# A minibinder against HypA from Sporomusaceae

The starting design was a minibinder of 76 residues, with a short strand, a loop and three helices, set against the hydrogenase maturation factor HypA. All structures and effects on binding described here were computed by structure prediction, and none was measured.

Target sequence: MHEMAIAQSILDIVLQTAADHGATRVNTIKLLIGEMTQIVPQSLEFGFTTLAAGTIAQHASLQIKIVPAQGKCNQCGYQFHIQCFMFSCPDCHSISIEILSGRELLVDALEVE

Starting binder: NNKKKRKIYLAILIYAALLALKKASEEEKKEAIEELKEQKKYWRKKVEEEGAENVEEEERLYDKLMKRIIKKIEAN

Folding the sequences together gives this model.
């Protein structure tokens, strides 16, 4: 997933929301980004800053929370941090893994004036 | 100059909005729309936990945004 396209989607959501609420400036954009998305925060921030120039969001602070990748083995119930390219439960070696977190990609909240 | 500051709770999937910006299969569009509908449950819980004063107006604005996003997905 390309960070520039993601930054454009964030800006569109932010500007429409701000307009609907009658806001004149966006101060903070709170994002939840799962570590499994492999999005690079610095690249996303750069893309957003470029796209937001001249808008009411041009000076907004991006507050990015990276959500850890957590899995649960469906066979034995063991819960573990999902590491890159992990294929199986580290305890029982089952390949039946439920992803509990780490795929988030959302605008959580805005702070506006 | 004091300005009135507000916090707006969204909990809105960026991935669904991203699909509105690119050509997507009909199956991808359908899945994205269903995820957006489920997203509203999380938004409502968050708004209720924070004690928003006018939940009805916040919901109306949230639904307006969702409808716009869904319309973009369907048109793409």
């Amino acid at each position: 997933m390309h960070e520039m396209a993601i930054a454009q989607s964030i800006l569109d959501i932010v500007l429409q929301t701000a307009a609907d609420h009658g806001a004149t400036r966006v101060n903070t954009i709170k994002l939840l980004i799962g570590e499994m998305t492999q999005i690079v925060p610095q690249s996303l921030e750069f893309g957003f800053t470029t796209l937001a120039a001249g808008t009411i969001a041009q000076h907004a602070s991006l507050q990015i929370k990276i959500v850890p990748a957590q899995g649960k083995c469906n066979q034995c119930g063991y819960q573990f941090h999902i590491q890159c390219f992990m294929f199986s439960c580290p305890d029982c070696h089952s390949i039946s893994i439920e992803i509990l977190s780490g795929r988030e990609l959302l605008v959580d909240a805005l702070e506006v004036e | 100059n004091n300005k009135k500051k507000r916090k707006i709770y969204l909990a809105i999937l960026i991935y669904a909005a991203l699909l509105a910006l690119k050509k997507a299969s009909e199956e991808e569009k359908k899945e994205a729309i269903e995820e957006l509908k489920e997203q509203k449950k999380y938004w409502r819980k968050k708004v209720e936990e924070e004690g928003a004063e006018n939940v009805e107006e916040e919901e109306r604005l949230y639904d307006k945004l969702m409808k716009r996003i869904i319309k973009k997905i369907e048109a793409n």

The binder's strand and loop ran along an exposed target strand, making backbone hydrogen bonds with L105, V107, D108, L110 and V112. Binder I8, L10 and I14 lay between that strand and a neighboring target helix, reaching its H21, T17 and I10. The binder's first helix also met target A5, I6, Q8 and I13, while its third covered Q16, D20 and H21. Each mutant was made from the current lead, initially this design, and compared with it. Mutations always refer to the binder.

## L10M/L61Y/L65F

L10M/L61Y/L65F gave a predicted loss. Loop residue M10 kept the leucine's contacts and added target I13. In the third helix, Y61 stayed on target D20 and H21, and F65 reached I13 as well as Q16. Binder K64, however, lost its packing and salt bridge with target D20. No single mutation could be blamed.

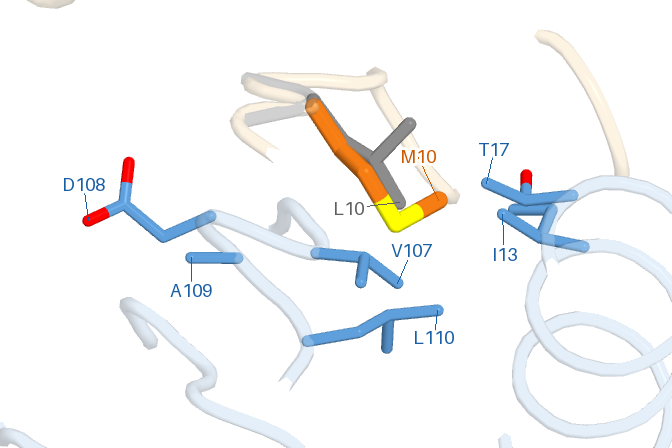
L10M near target I13, T17, V107 and L110, with the old side chain in gray, the new one in orange and target residues in blue. Dashes in these pictures mark polar contacts in a single prediction; the text follows the consensus of the predictions, so the two can differ.

## R6L/Y9R/L61F

Computed binding went down with R6L/Y9R/L61F. On the binder strand, L6 packed against target H21 and V112 but could not supply the arginine's hydrogen bond to the H21 backbone. R9 remained peripheral, and F61 kept the leucine's partners. Binder I12 also came off target I13, which may have contributed.

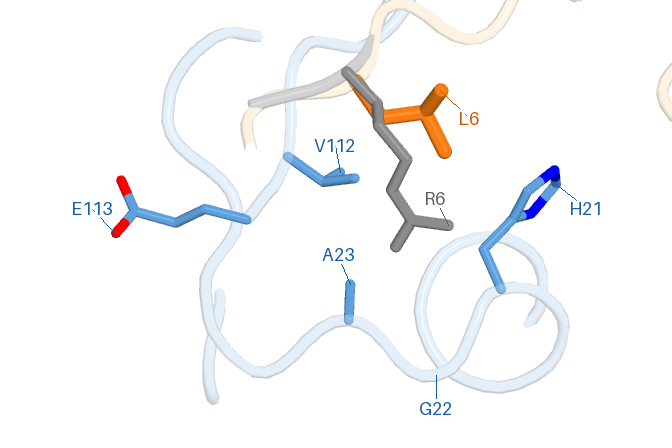
R6L beside target H21, V112 and E113.

## L10K/I14V/E58Y

L10K/I14V/E58Y was computed to be strongly unfavorable, and the model could not place the binder with confidence. It put a charge where L10 had met target V107 and L110, shortened the first-helix residue lying against target I10, and replaced the glutamate bonded to target H21. Burying a lysine is a plausible cause, though untested alone.

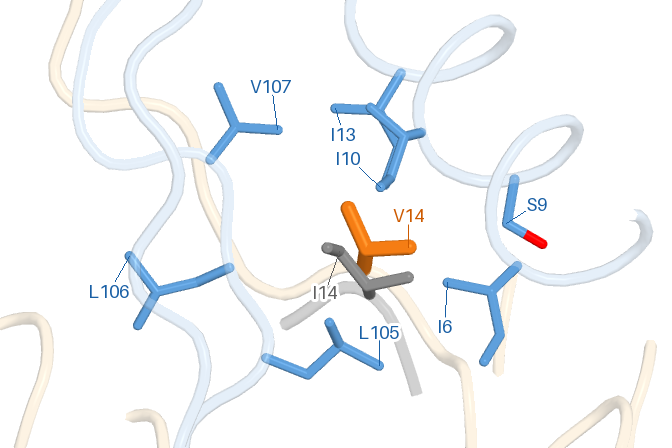
I14V among target I10, L105, L106 and V107.

## L10Y

L10Y on its own was predicted to be deleterious. The tyrosine kept target T17 and gained H21, but left V107 and L110, and neighboring binder A11 lost its backbone bond to target D108. The ring probably did not fit where leucine had bridged the target's helix and strand.

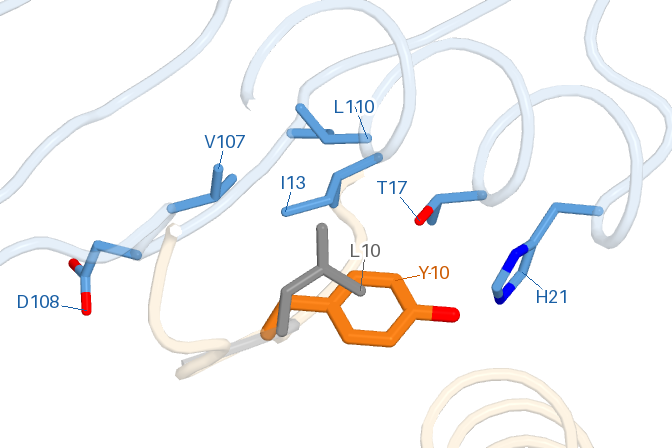
L10Y with target T17, H21, V107 and L110.

## K7G/I14A/L65I

For K7G/I14A/L65I, the result was a predicted loss. G7 removed a positive charge near target K30, and I65 moved from target Q16 to T17. A14 kept its hold on target L105 but no longer reached I10, L106 or V107. Emptying that hydrophobic space may have outweighed any relief of charge repulsion.

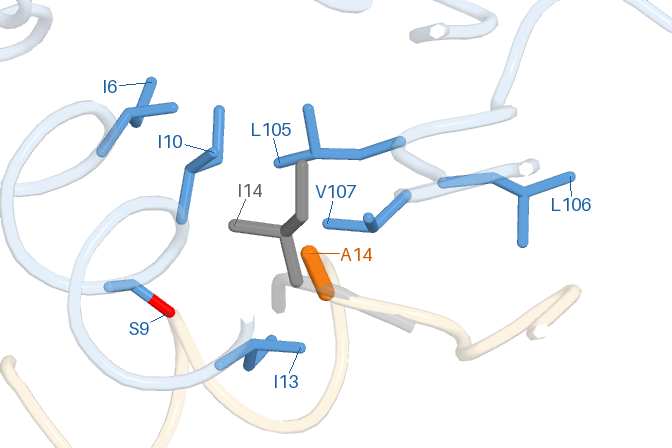
I14A facing target I10, L105, L106 and V107.

## K7W/I12Y/I14L

K7W/I12Y/I14L lowered computed binding. W7 spread over target T28, K30 and A109 through E111, and loop residue Y12 kept the isoleucine's contacts. L14 picked up target S9 but gave up L106 and V107. The broader coverage on the strand did not compensate, perhaps because the fit at position 12 or 14 suffered.

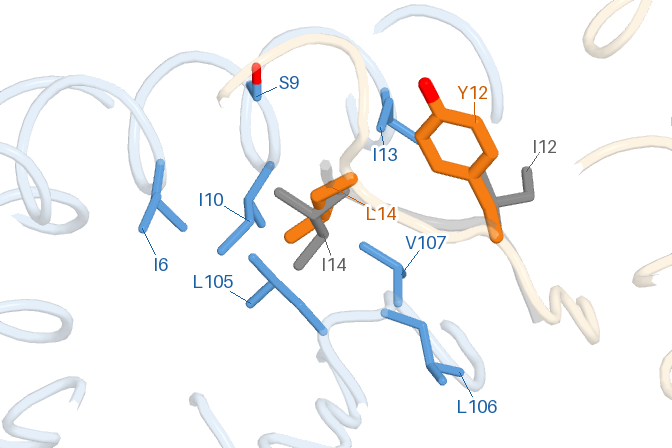
I14L and I12Y near target I10, I13 and L105 through V107.

## L65Y

L65Y was predicted to be neutral, and the current lead stayed. The tyrosine added target I13 and T17 to the existing Q16 contact. Meanwhile binder K64 lost its salt bridge to target D20 and binder I8 came off T17, suggesting that the ring traded one set of contacts for another.

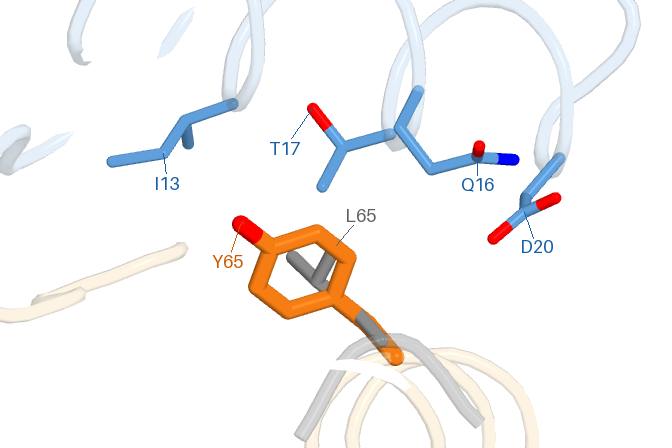
L65Y over target I13, Q16, T17 and D20.

## I12M

I12M produced a predicted gain and became the current lead. Like isoleucine, methionine packed on target I13 and made a backbone bond with V107. Elsewhere, binder L10 lost contact with target L110, and binder K46 lost its salt bridge to target D108. These contacts did not explain the gain, although a flexible, unbranched side chain might settle more easily here.

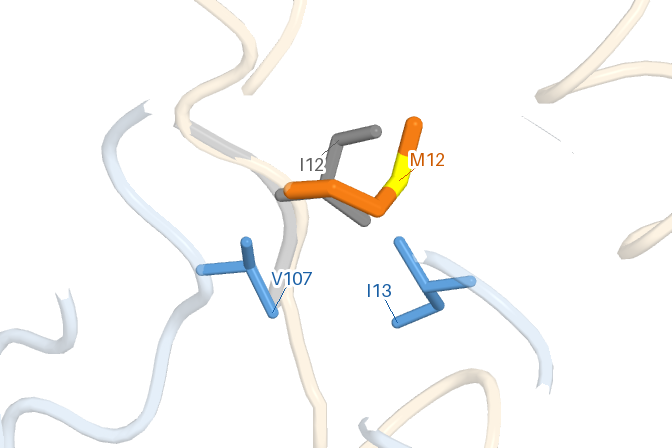
I12M against target I13 and V107.

## M12W

Computed binding fell sharply with M12W. Tryptophan retained the contacts with target I13 and V107, and binder K7 now packed against target K30, another positive charge. So little changed that the contacts hardly accounted for the loss. A bulky, rigid ring may strain this loop, which would also fit the earlier mutant containing Y12.

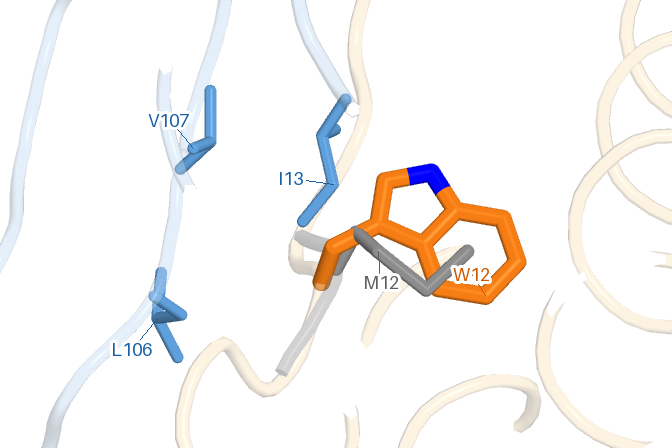
M12W next to target I13, L106 and V107.

## K3L/I8M/Y9L

K3L/I8M/Y9L brought a large predicted loss and left no reliable binding pose. Binder K3 and Y9 had only grazed the target, whereas I8 had packed on target T17, H21 and V112. That made I8M the natural suspect, since branched isoleucine also favors a strand, but its effect was not isolated.

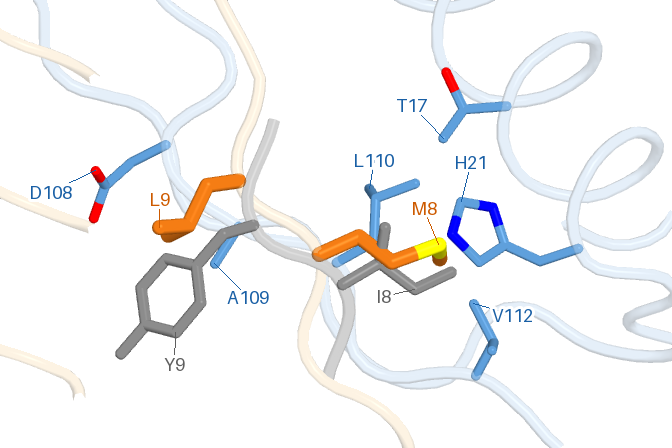
I8M and Y9L near target T17, H21, D108 and V112.

## K5H/L18I/L61E

K5H/L18I/L61E was predicted to be strongly deleterious. H5 packed on target E113, and in the first helix I18 exchanged contacts with target A5 and S9 for I6. E61 placed a negative charge beside target D20, while binder K64 lost its salt bridge there and binder R68 its hydrogen bond to target Q16. Repulsion may have dislodged the third helix.

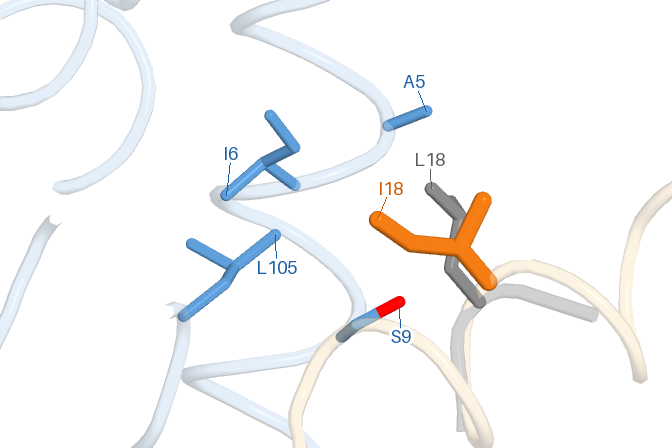
L18I beside target A5, I6 and S9.

## R6W/A11M/L65Y

With R6W/A11M/L65Y, computed binding dropped steeply. W6 covered target H21, A23, V112 and E113 but lacked the bond to the H21 backbone. M11 added packing on target D108, and Y65 reached I13, while binder R68 lost its bond to target Q16. Since L65Y had been neutral on the earlier lead, the bulk at positions 6 or 11 seemed the likelier problem.

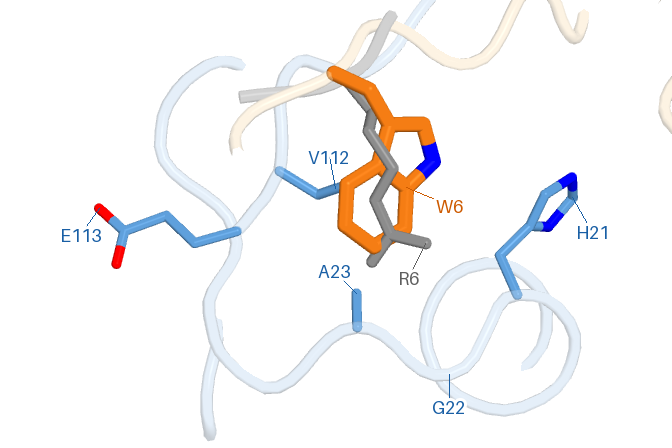
R6W along target H21, A23, V112 and E113.

## R6K/L21K/Y42K

R6K/L21K/Y42K was computed to be favorable and became the current lead. K6 kept only the backbone bond with target V112, so the arginine's bond to H21 was evidently dispensable. K21, in the first helix, gave up the leucine's contact with target S9, and position 42 in the second helix had no lasting contact before or after. Lysine may suit these sites on an acidic target, but the contacts left the gain unexplained.

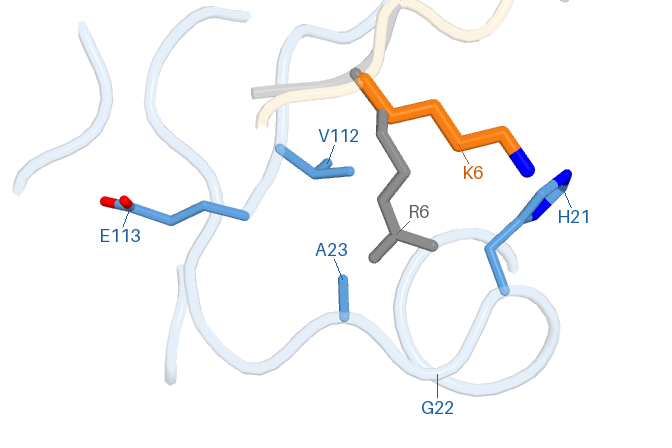
R6K near target H21, V112 and E113.

## L13S/L18E/K46M

L13S/L18E/K46M led to a predicted loss. Loop residue S13 gave up packing on target L106, and M46, like the lysine, only brushed target D108. E18 formed hydrogen bonds with target S9 and the I6 backbone, where leucine had made no stable contact in this lead. Those bonds may not have repaid the cost of partly burying a carboxylate.

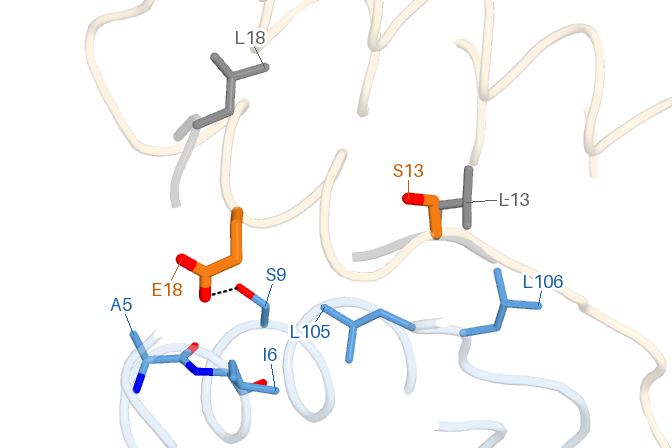
L18E and L13S near target I6, S9 and L106, with the old binder laid onto the new pose.

## L13S/Q39G/K41E

Computed binding went up with L13S/Q39G/K41E, which became the current lead. S13 again released target L106, and neither G39 nor E41 in the second helix held a target contact. Binder Y9 now packed on and hydrogen-bonded to target D108, and binder L10 regained target L110. The strand may have seated better, though no one mutation could be credited. The result also pointed to L18E or K46M as the trouble in the previous mutant.

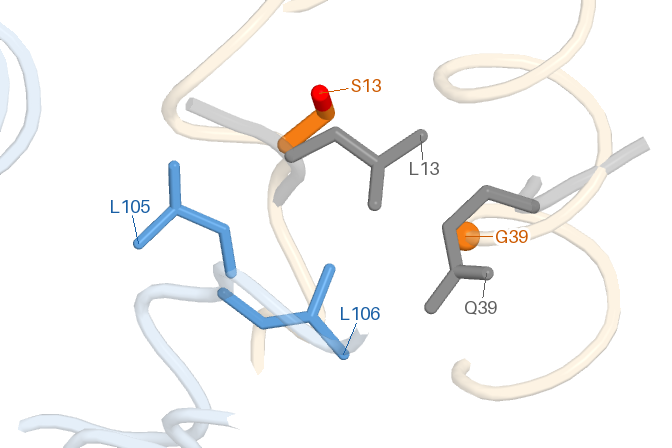
L13S and Q39G beside target L105 and L106.

## M12I/L18I/L65Q

M12I/L18I/L65Q left computed binding about unchanged and was not kept. I12 made the same contacts as methionine, and I18 touched target M1 and I6 instead of A5, I6 and S9. Q65 added hydrogen bonds to target T17 and the I13 backbone, while binder Y9 lost target D108. The new bonds may have offset the reversal at position 12.

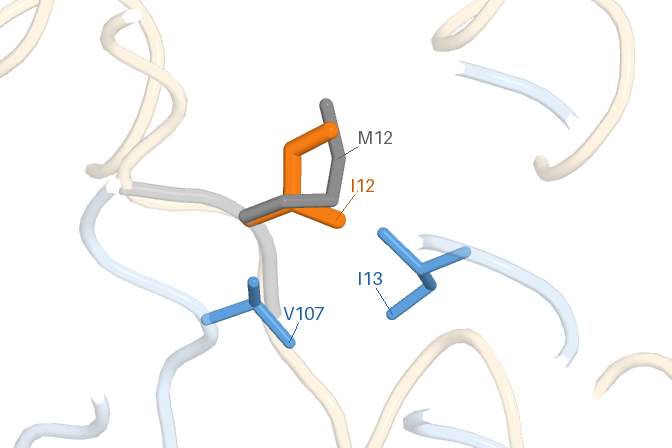
M12I against target I13 and V107.

## K5E/L18N/L65I

K5E/L18N/L65I was predicted to be neutral, so the current lead remained. E5 hydrogen-bonded to target N27 but sat close to the like-charged E111. N18 replaced the leucine's packing with a hydrogen bond to target S9, and I65 shifted from Q16 to T17. Position 18 thus appeared to accept an uncharged polar residue.

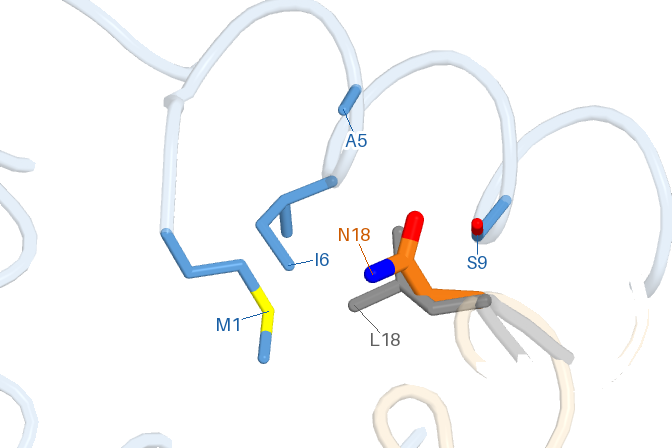
L18N near target A5, I6 and S9.

## S13V/I14F/K64G

A large predicted loss followed S13V/I14F/K64G. V13 restored packing on target L106, and F14 added I6 and I13 to the isoleucine's partners. G64 abandoned target D20, while binder Y9 lost target D108 and binder A17 lost target I13. The phenylalanine may have wedged the partners apart, and glycine may have weakened the third helix.

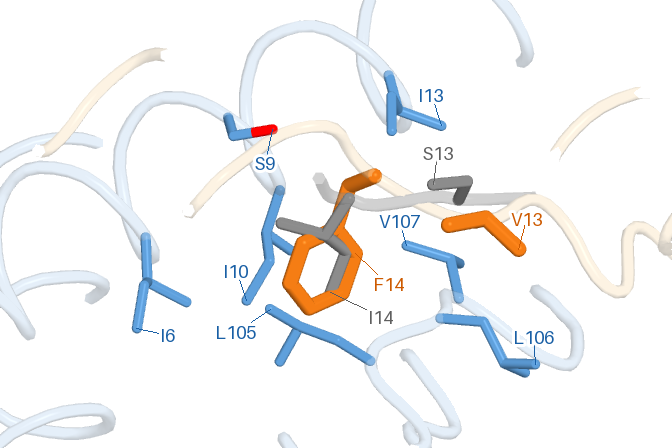
I14F and S13V among target I6, I10, I13 and L105 through V107.

## I8F/Y15R/L18E

I8F/Y15R/L18E was computed to be unfavorable. F8 kept target H21 and V112 but lost T17. In the first helix, R15 packed on target L105 and bonded to the R103 backbone, while E18 packed on and bonded to target I6. Either a poorer fit at position 8 or the charge at 18 would agree with earlier results.

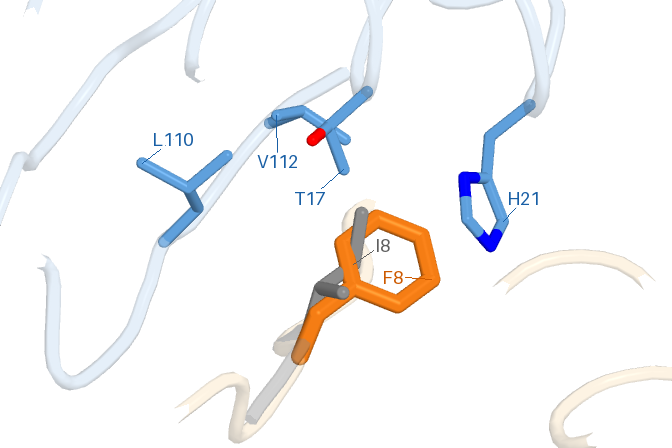
I8F with target T17, H21, L110 and V112.

## The final design

The best design came from L13S/Q39G/K41E and carried R6K/I12M/L13S/L21K/Q39G/K41E/Y42K in all. It showed a large predicted gain over the start and a confidently modelled interface. The original backbone pairing survived, and in this model binder K21 and R68 formed salt bridges with target D12 and D20, respectively.

Final binder: NNKKKKKIYLAMSIYAALLAKKKASEEEKKEAIEELKEGKEKWRKKVEEEGAENVEEEERLYDKLMKRIIKKIEAN

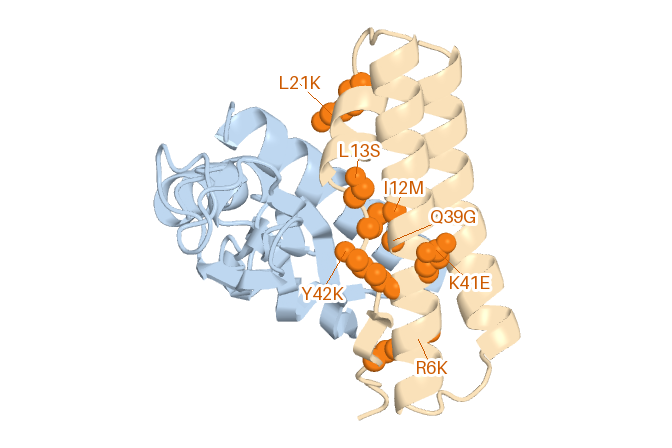
The final complex, with the target in pale blue, the binder in pale orange and side chains that differ from the start as orange spheres.

## What this target wants from a binder

The predictions favor a binder whose backbone pairs with the target strand from L105 to V112 and whose aliphatic side chains fill the space between that strand and the target helix. Binder I8, L10 and I14 carry this packing. Every mutant that changed one of them lowered computed binding, though only L10Y was tested alone. At binder position 12, against target I13, methionine was preferred to isoleucine and strongly preferred to tryptophan.

The margins appear more forgiving. Binder position 65 accepted leucine, isoleucine, tyrosine or glutamine, position 18 accepted leucine, isoleucine or asparagine, and serine was tolerated at 13. Near target D20, the favored arrangement kept leucine at binder position 61 and positive residues at 64 and 68, although the K64 salt bridge was lost in a neutral mutant too.

The predictions argue against aromatic rings at binder positions 10 and 12. On the weaker evidence of combined mutations, they also disfavor rings at 6, 8 and 14, a charge at 10, and glutamate at 18 or 61. Larger side chains often touched more of the target without raising computed binding, so fit appears to matter more than coverage.